Designing a minibinder for a Bacteroides carboxypeptidase-like regulatory domain-containing protein

Target, possibly a single domain of the protein: MPQPWRQDRQWQAVAGKVTDRQGNPVEFANIVLFSLPDSAFVTGAVSGADGNFRLSVQEHKGLLKVSSVGYATLYRECKAGDTLDLILEADTRLLDEVVVKAICPRRA

Starting binder: SEEQRREIEELTMAITILYERIAMAYELIGEHEQFIANSGSKEDIEMFKRAIEFWKRQIEEFKRLIEILKRALEAVINQ

The two are predicted to dock like this:
Amino acid sequence: MPQPWRQDRQWQAVAGKVTDRQGNPVEFANIVLFSLPDSAFVTGAVSGADGNFRLSVQEHKGLLKVSSVGYATLYRECKAGDTLDLILEADTRLLDEVVVKAICPRRA
Amino acid sequence: SEEQRREIEELTMAITILYERIAMAYELIGEHEQFIANSGSKEDIEMFKRAIEFWKRQIEEFKRLIEILKRALEAVINQ
Repeated sequence: MPQPWRQDRQWQAVAGKVTDRQGNPVEFANIVLFSLPDSAFVTGAVSGADGNFRLSVQEHKGLLKVSSVGYATLYRECKAGDTLDLILEADTRLLDEVVVKAICPRRA
Repeated sequence: SEEQRREIEELTMAITILYERIAMAYELIGEHEQFIANSGSKEDIEMFKRAIEFWKRQIEEFKRLIEILKRALEAVINQ
């Protein structure tokens, strides 16, 4: 059922690119759109190999939840027609060093 | 020993982080399954399915790493 305040409007887009701090694309990031103010699930997308994503929306305002494993979740307000650059912060806890040590221990 | 204690802490932290990553990957898979249930586009459904398969493969790799780390932890504890 359409919302009374939106009427039957043309579909618009929210699009953009998901990268890390170095500008490298983040593939397979989940982009979930929630409506505002009610915070209800609307739709979702996944970033491609180039980091790009696109959502088809009728909502005037929304909240994006952008997530991937190994990154802190990003929340970003958006509106129909936006093109967004989304930067995910990597979780830099010492996992890689410990795993490397366990796989390739120092000479005994 | 201090060195042994530090090694135990590091291995335990890494195992914890890997379990957290597995939990997050399952959450993402659940979101993709919801996207599929709500999608009418064949192209979008195939993309979500590829993402599910990607995260399933990542979960299996995380599990393998956890087993390696558990063996390393047991070895340190038994010194």

The binder's two helices lie across target strands carrying Phe28, Asn30 and Val46, target loops carrying Val69 and Arg93, and a target helix carrying Val98 and Val99. Below, residues belong to the binder unless marked as the target's. All structures and effects on binding are a computer model's best guesses, not measurements.

Each trial mutates the running best, initially the starting binder, and is compared with it. Mutations carry forward only where stated.

1. Problem: What does A14L/L69Q do? Solution: It ranks worse. Ala14 in helix 1 rests against target Val98, and Leu69 in helix 2 against target Val99. Neither replacement keeps a steady contact, and Glu10 and Leu18 also lose their packing. A bulkier residue at 14 may crowd the target helix, while polar glutamine may suit a valine neighbour poorly.

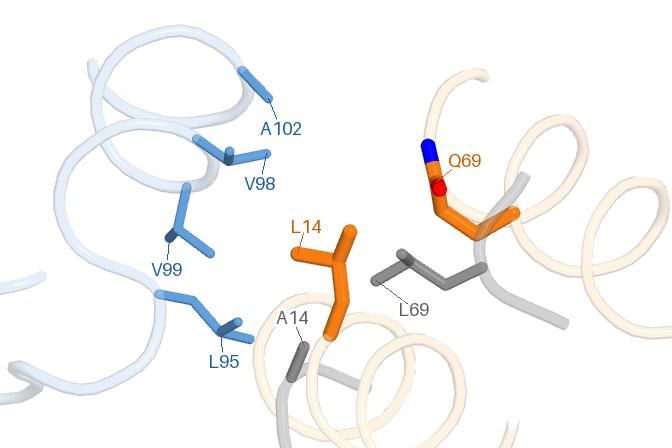
A14L/L69Q near target Leu95, Val98, Val99 and Ala102, with old side chains gray, new ones orange and target residues blue. Throughout, dashed lines are the polar contacts of just the one model drawn; the text counts only contacts that most of the models share.

2. Problem: How does R21F/A51M fare? Solution: It ranks far worse. Arg21 originally lies against target Val69 and Leu95, and Ala51 against target Phe28 and Val46. The variant cannot be placed reliably, so its contacts are unknown. Methionine may overfill alanine's space, or phenylalanine may lack a useful polar tip.

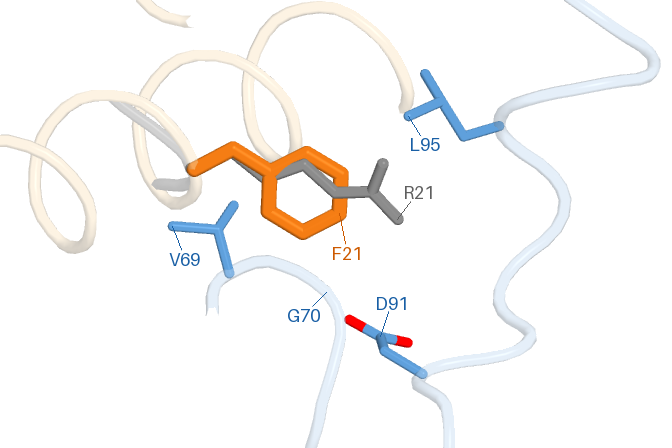
R21F overlaid on the earlier pose, near target Val69, Gly70, Asp91 and Leu95.

3. Problem: What follows from A14L/L18E/F48V? Solution: The set is predicted to be very damaging. The model finds no dependable binding arrangement. Besides enlarging Ala14, the mutations put a charge where Leu18 meets target Leu95 and remove the Phe48 ring that covers target Gly44, Ala45 and Val46. Any of these could spoil hydrophobic packing.

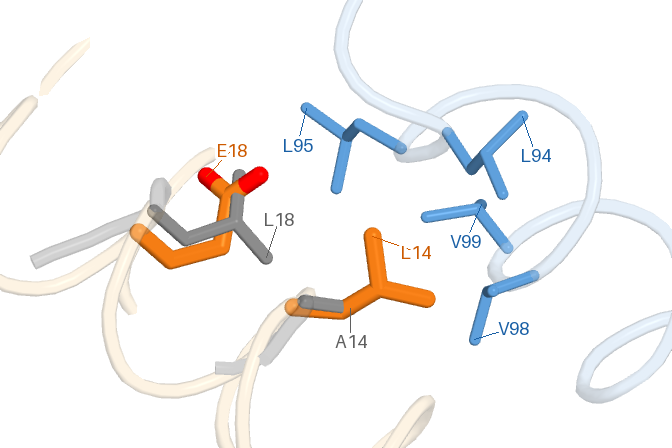
A14L/L18E overlaid on the earlier pose, near target Leu94, Leu95, Val98 and Val99.

4. Problem: What is the effect of L18F/E20A/Q34R? Solution: The variant ranks worse. Phe18 keeps target Leu95 and also reaches target Val99, and Arg21 gains a hydrogen bond to target Thr92. However, Ala20 cannot form Glu20's salt bridge to target Arg93, and Glu10 loses target Val98 and Lys101. These losses may outweigh the gains, while position 34 makes no steady contact either way.

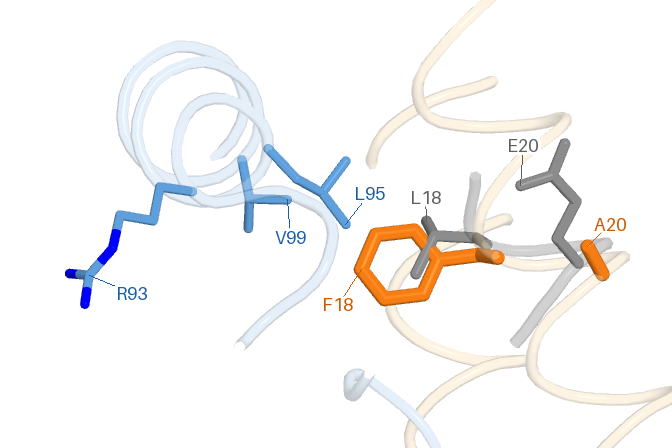
L18F/E20A beside target Arg93, Leu95 and Val99.

5. Problem: Where does A14R/L28A rank? Solution: It ranks far worse. No reliable pose emerges. A long, charged side chain replaces the alanine against target Val98, and a methyl group replaces the leucine covering target Asn30 and Ser68. Crowding at the first site and a gap at the second are both plausible.

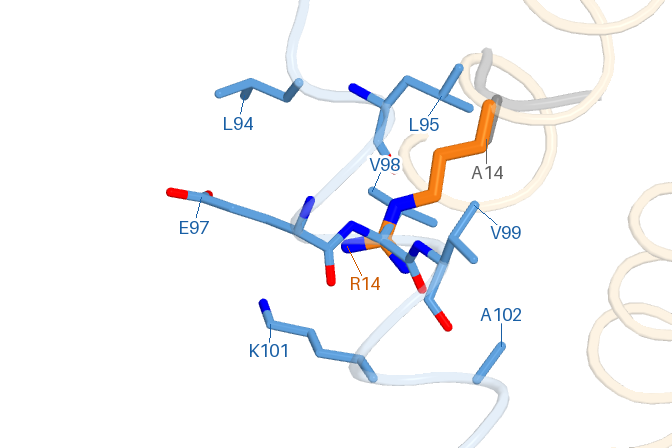
A14R overlaid on the earlier pose, near target Leu95, Glu97, Val98 and Lys101.

6. Problem: What happens with L28V/F54L? Solution: The pair is predicted to be severely damaging. The binder's placement is again uncertain. Both side chains stay hydrophobic but shrink: valine may fall short of target Asn30 and Ser68, and leucine lacks the flat ring that Phe54 sets against target Phe28.

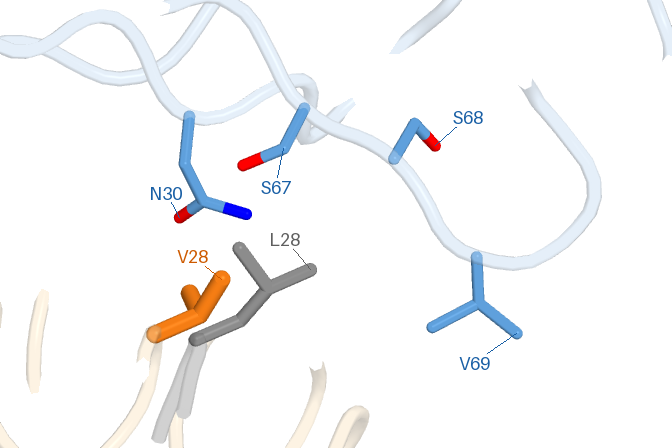
L28V beside target Asn30, Ser67, Ser68 and Val69.

7. Problem: How does E10V/L11Y compare? Solution: It is predicted to be tolerated, ranking about the same. Val10 keeps target Val98 but gives up Glu10's salt bridge to target Lys101, which now pairs with Glu7. Where Leu11 only grazes target Val98, Tyr11 lies against it and target Ala102, and Ala72 also meets that alanine. This end of the interface seems able to trade contacts without net benefit.

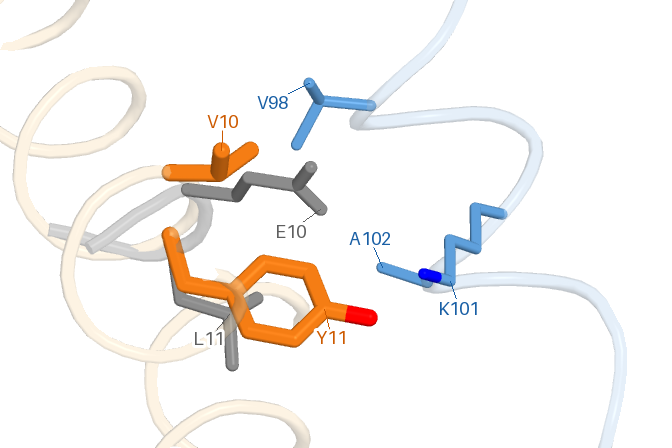
E10V/L11Y beside target Val98, Lys101 and Ala102.

8. Problem: What does E20Q/E27P do? Solution: It ranks worse. Glutamine has roughly glutamate's shape but no charge, and the salt bridge to target Arg93 disappears. Position 27 has no steady target contact, but proline can distort helix 1, which might explain why Glu31 also loses its salt bridge to target Lys65.

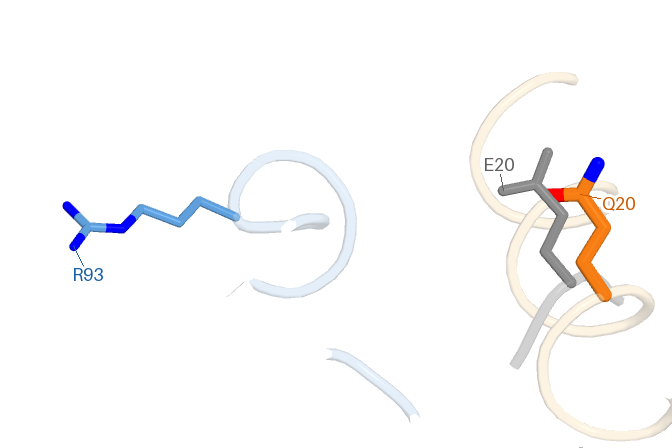
E20Q beside target Arg93.

9. Problem: How does Q34R/Q58E fare? Solution: The ranking is essentially unchanged. Neither position, one on each helix, holds a steady target contact before or after, which probably leaves room for charge. Glu10 loses its salt bridge to target Lys101 at no evident cost.

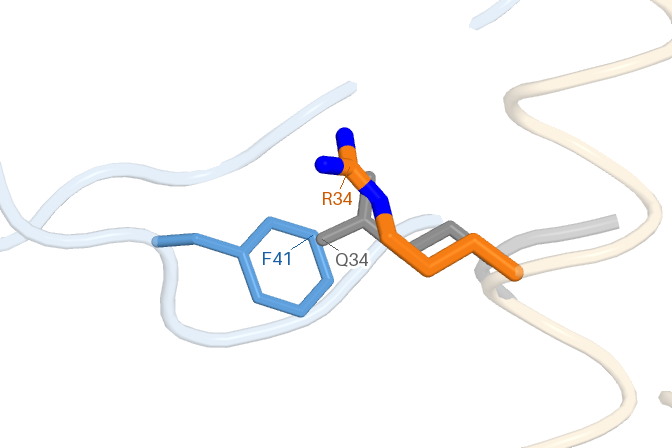
Q34R near target Phe41.

10. Problem: What follows from R21Y/Q58K? Solution: The pair is predicted to be advantageous and becomes the running best. Tyr21 keeps arginine's contact with target Val69, trades target Leu95 for target Gly70, and hydrogen-bonds to target Asp91. Ile17 gains target Leu94, although Ala14 and Leu18 lose their packing and Glu10 its salt bridge. A ring with a polar tip plausibly suits this loop surface. Lys58 makes no steady contact, so tyrosine is the likelier contributor, though it is not tested alone.

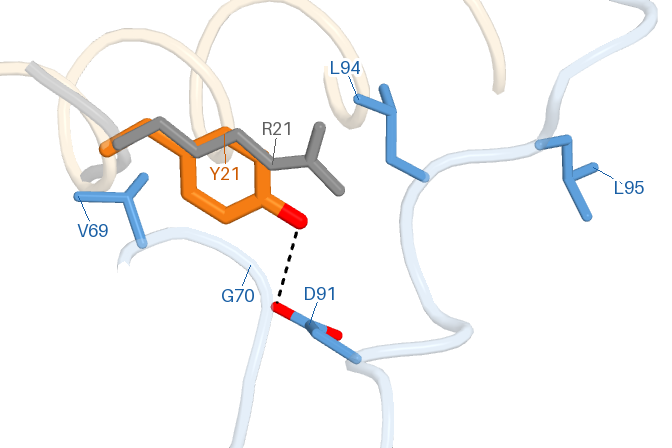
R21Y beside target Val69, Gly70, Asp91, Leu94 and Leu95.

11. Problem: What is the effect of I17L/M47F/F48Y? Solution: The variant ranks far worse. Leu17 adds target Leu95 to isoleucine's contacts, and Phe47 spreads from target Val46 onto target Phe28, Ser47 and Gly48. Yet Tyr48 keeps only target Val46, losing target Gly44 and Ala45, and Glu20's salt bridge breaks. The larger rings may shift the binder on the strands, so that new contacts come at the expense of fit.

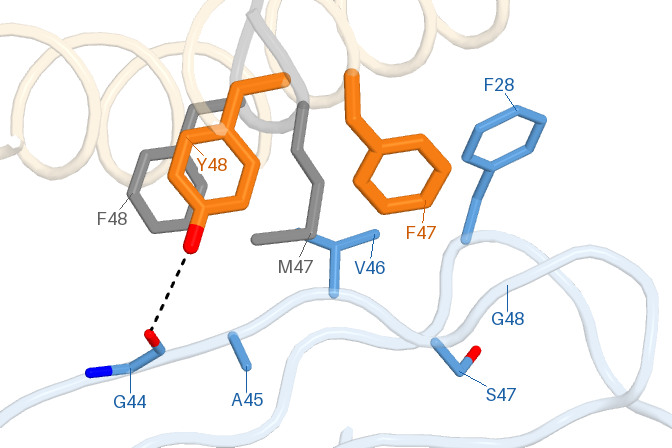
M47F/F48Y beside target Phe28 and the target stretch from Gly44 to Gly48.

12. Problem: Where does E10Q/E20L/I68V rank? Solution: It ranks worse. Leu20 cannot pair with target Arg93, and Ile17 loses both that residue and target Leu94. Gln10 now only brushes target Val98, as the shorter Val68 does target Ala102 and Ile103, where isoleucine packs more fully. Renewed packing by Ala14 and Leu18 apparently does not compensate.

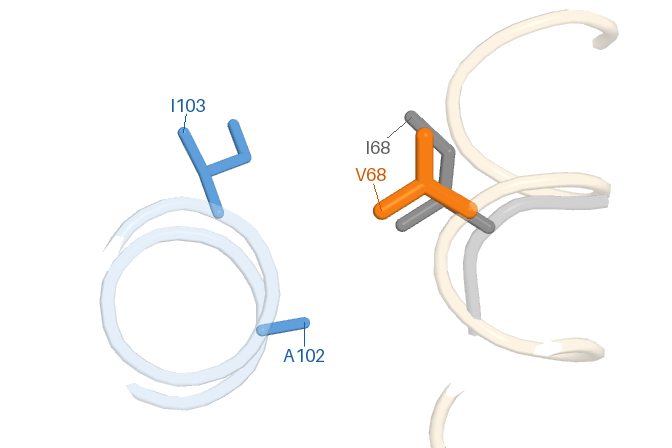
I68V beside target Ala102 and Ile103.

13. Problem: What happens with E20D/Y21W/F35L? Solution: The set is predicted to be damaging. Asp20 keeps the charge but seems too short to bridge to target Arg93. Trp21 adds target Thr92 and Leu95 but lacks tyrosine's hydrogen bond to target Asp91, and Ile17 loses its contacts. Leu35 retains target Phe41 and Gly44 while giving up target Asn30 and Val32. Any of the three mutations could contribute.

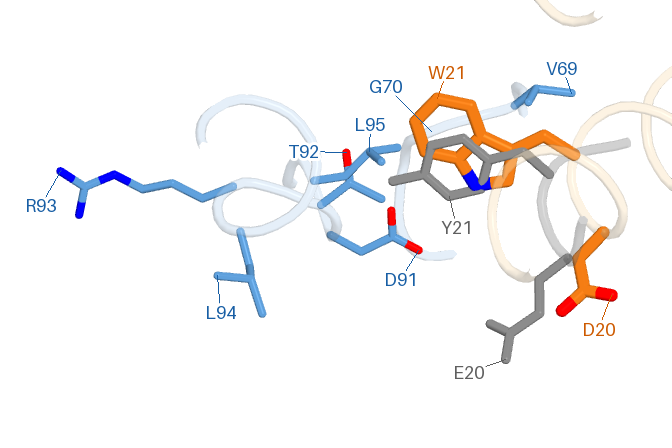
Y21W/E20D near target Val69, Gly70, Asp91, Thr92, Arg93 and Leu95.

14. Problem: How does E7Q/F35L/F54I compare? Solution: It ranks worse. Gln7 drops the salt bridge that Glu7 makes to target Lys101 in the running best. Ile54 still meets target Phe28, though without a ring, and Leu35 again misses target Asn30 and Val32. The repeat suggests that this broad strand surface favors phenylalanine, although F35L is never isolated.

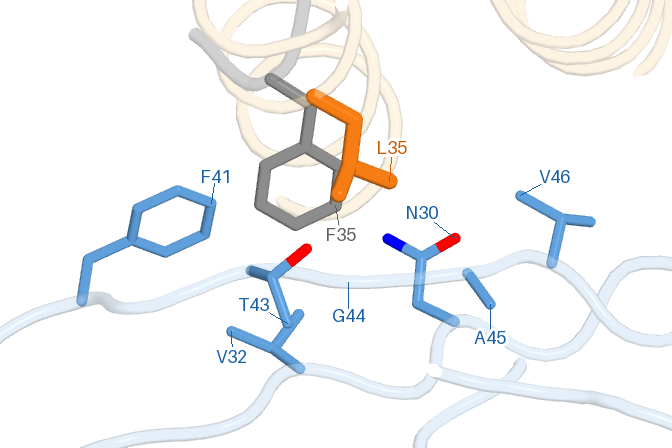
F35L beside target Asn30, Val32, Phe41 and Gly44.

15. Problem: What does N38D/F62Y do? Solution: The pair is predicted to be tolerated, with little change in rank. Asn38 only skims target Phe41, and Asp38 has no steady contact. Tyr62 lies against target Val69 as phenylalanine does, so the hydroxyl seems to have room. Leu28 loses target Ser68 and Phe35 loses target Asn30 without an apparent penalty.

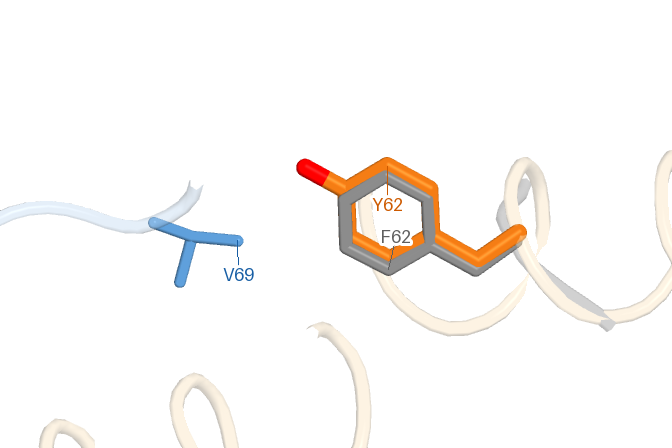
F62Y beside target Val69.

16. Problem: How does E20Q/Y21I/M24H fare? Solution: It ranks far worse. Gln20 again forfeits the salt bridge to target Arg93. Ile21 keeps target Val69 but loses target Gly70 and the hydrogen bond to target Asp91, while His24 keeps target Val69 but loses methionine's contact with target Ser68. Loosening these neighbouring contacts together probably undermines helix 1's hold on the loops.

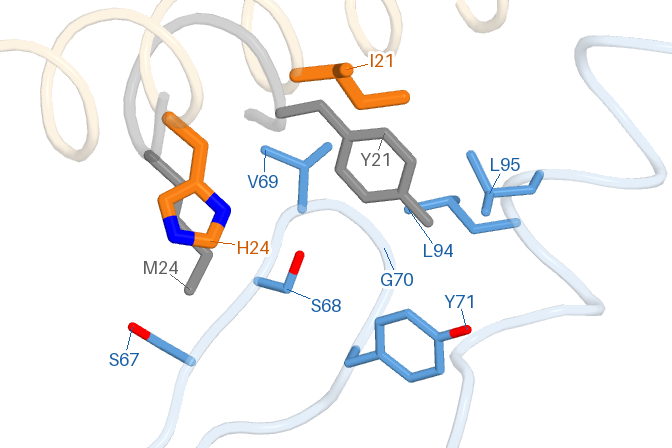
Y21I/M24H near target Ser67, Ser68, Val69 and Gly70.

17. Problem: What follows from Y26K/H32L/V76A? Solution: The variant ranks far better and becomes the running best. Leu32 rests against target Asn30, as histidine does, and positions 26 and 76 have no steady target contact before or after. Met24 and Leu28 gain target Ser67, and Leu28's backbone hydrogen-bonds to target Asn30, while Phe48 loses target Gly44 and Ile68 loses target Ala102. Leucine may let helix 1 settle closer, but the contacts neither fully explain so large a gain nor single out one mutation.

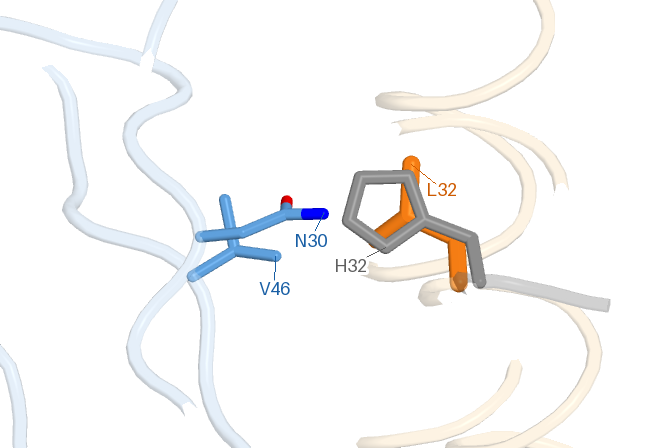
H32L beside target Asn30 and Val46.

The best design overall comes from trial 17. It carries R21Y/Y26K/H32L/Q58K/V76A, ranks far better than the start and has a confidently predicted interface.

Final binder: SEEQRREIEELTMAITILYEYIAMAKELIGELEQFIANSGSKEDIEMFKRAIEFWKRKIEEFKRLIEILKRALEAAINQ

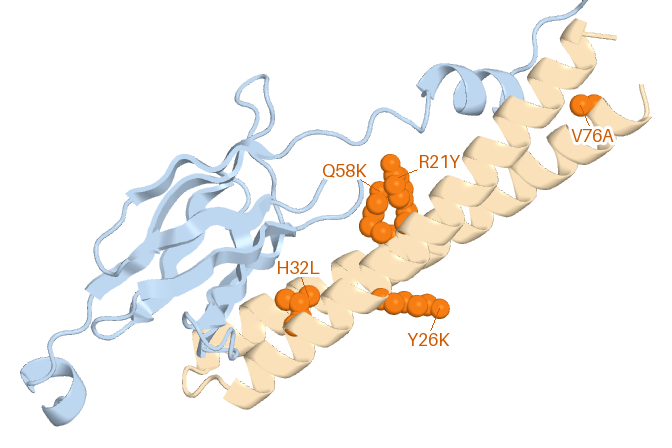
The whole final complex, with the target pale blue, the binder pale orange and side chains that differ from the start as orange spheres.

What does this target want from a binder? Because mutations come in groups, preferences at single positions are inferences. On the strands, the predictions favor broad hydrophobic cover: Phe35 over target Val32 and Phe41, Phe48 and Met47 at target Val46, and Phe54 and Trp55 against target Phe28, with small Ala51 between them. Around target Asn30 they favor leucines at 28 and 32, plus Glu31, which hydrogen-bonds to it and pairs with target Lys65.

On the loops, the predictions favor Tyr21, Met24, Trp55 and an aromatic residue at 62 around target Val69, and Ile17 against target Arg93 and Leu94. Tyr21's hydrogen bond to target Asp91 is not seen in the final model, so its packing may matter more. Position 20 appears to need glutamate's charge and length to reach target Arg93, since every variant replacing it ranks worse.

The predictions argue against enlarging Ala14 or Ala51, shrinking Leu28, removing the rings at 35, 48 or 54, and placing proline within helix 1. They leave more freedom at positions 10, 11, 34, 38 and 58, and give no reason to add contacts at the cost of those already in place.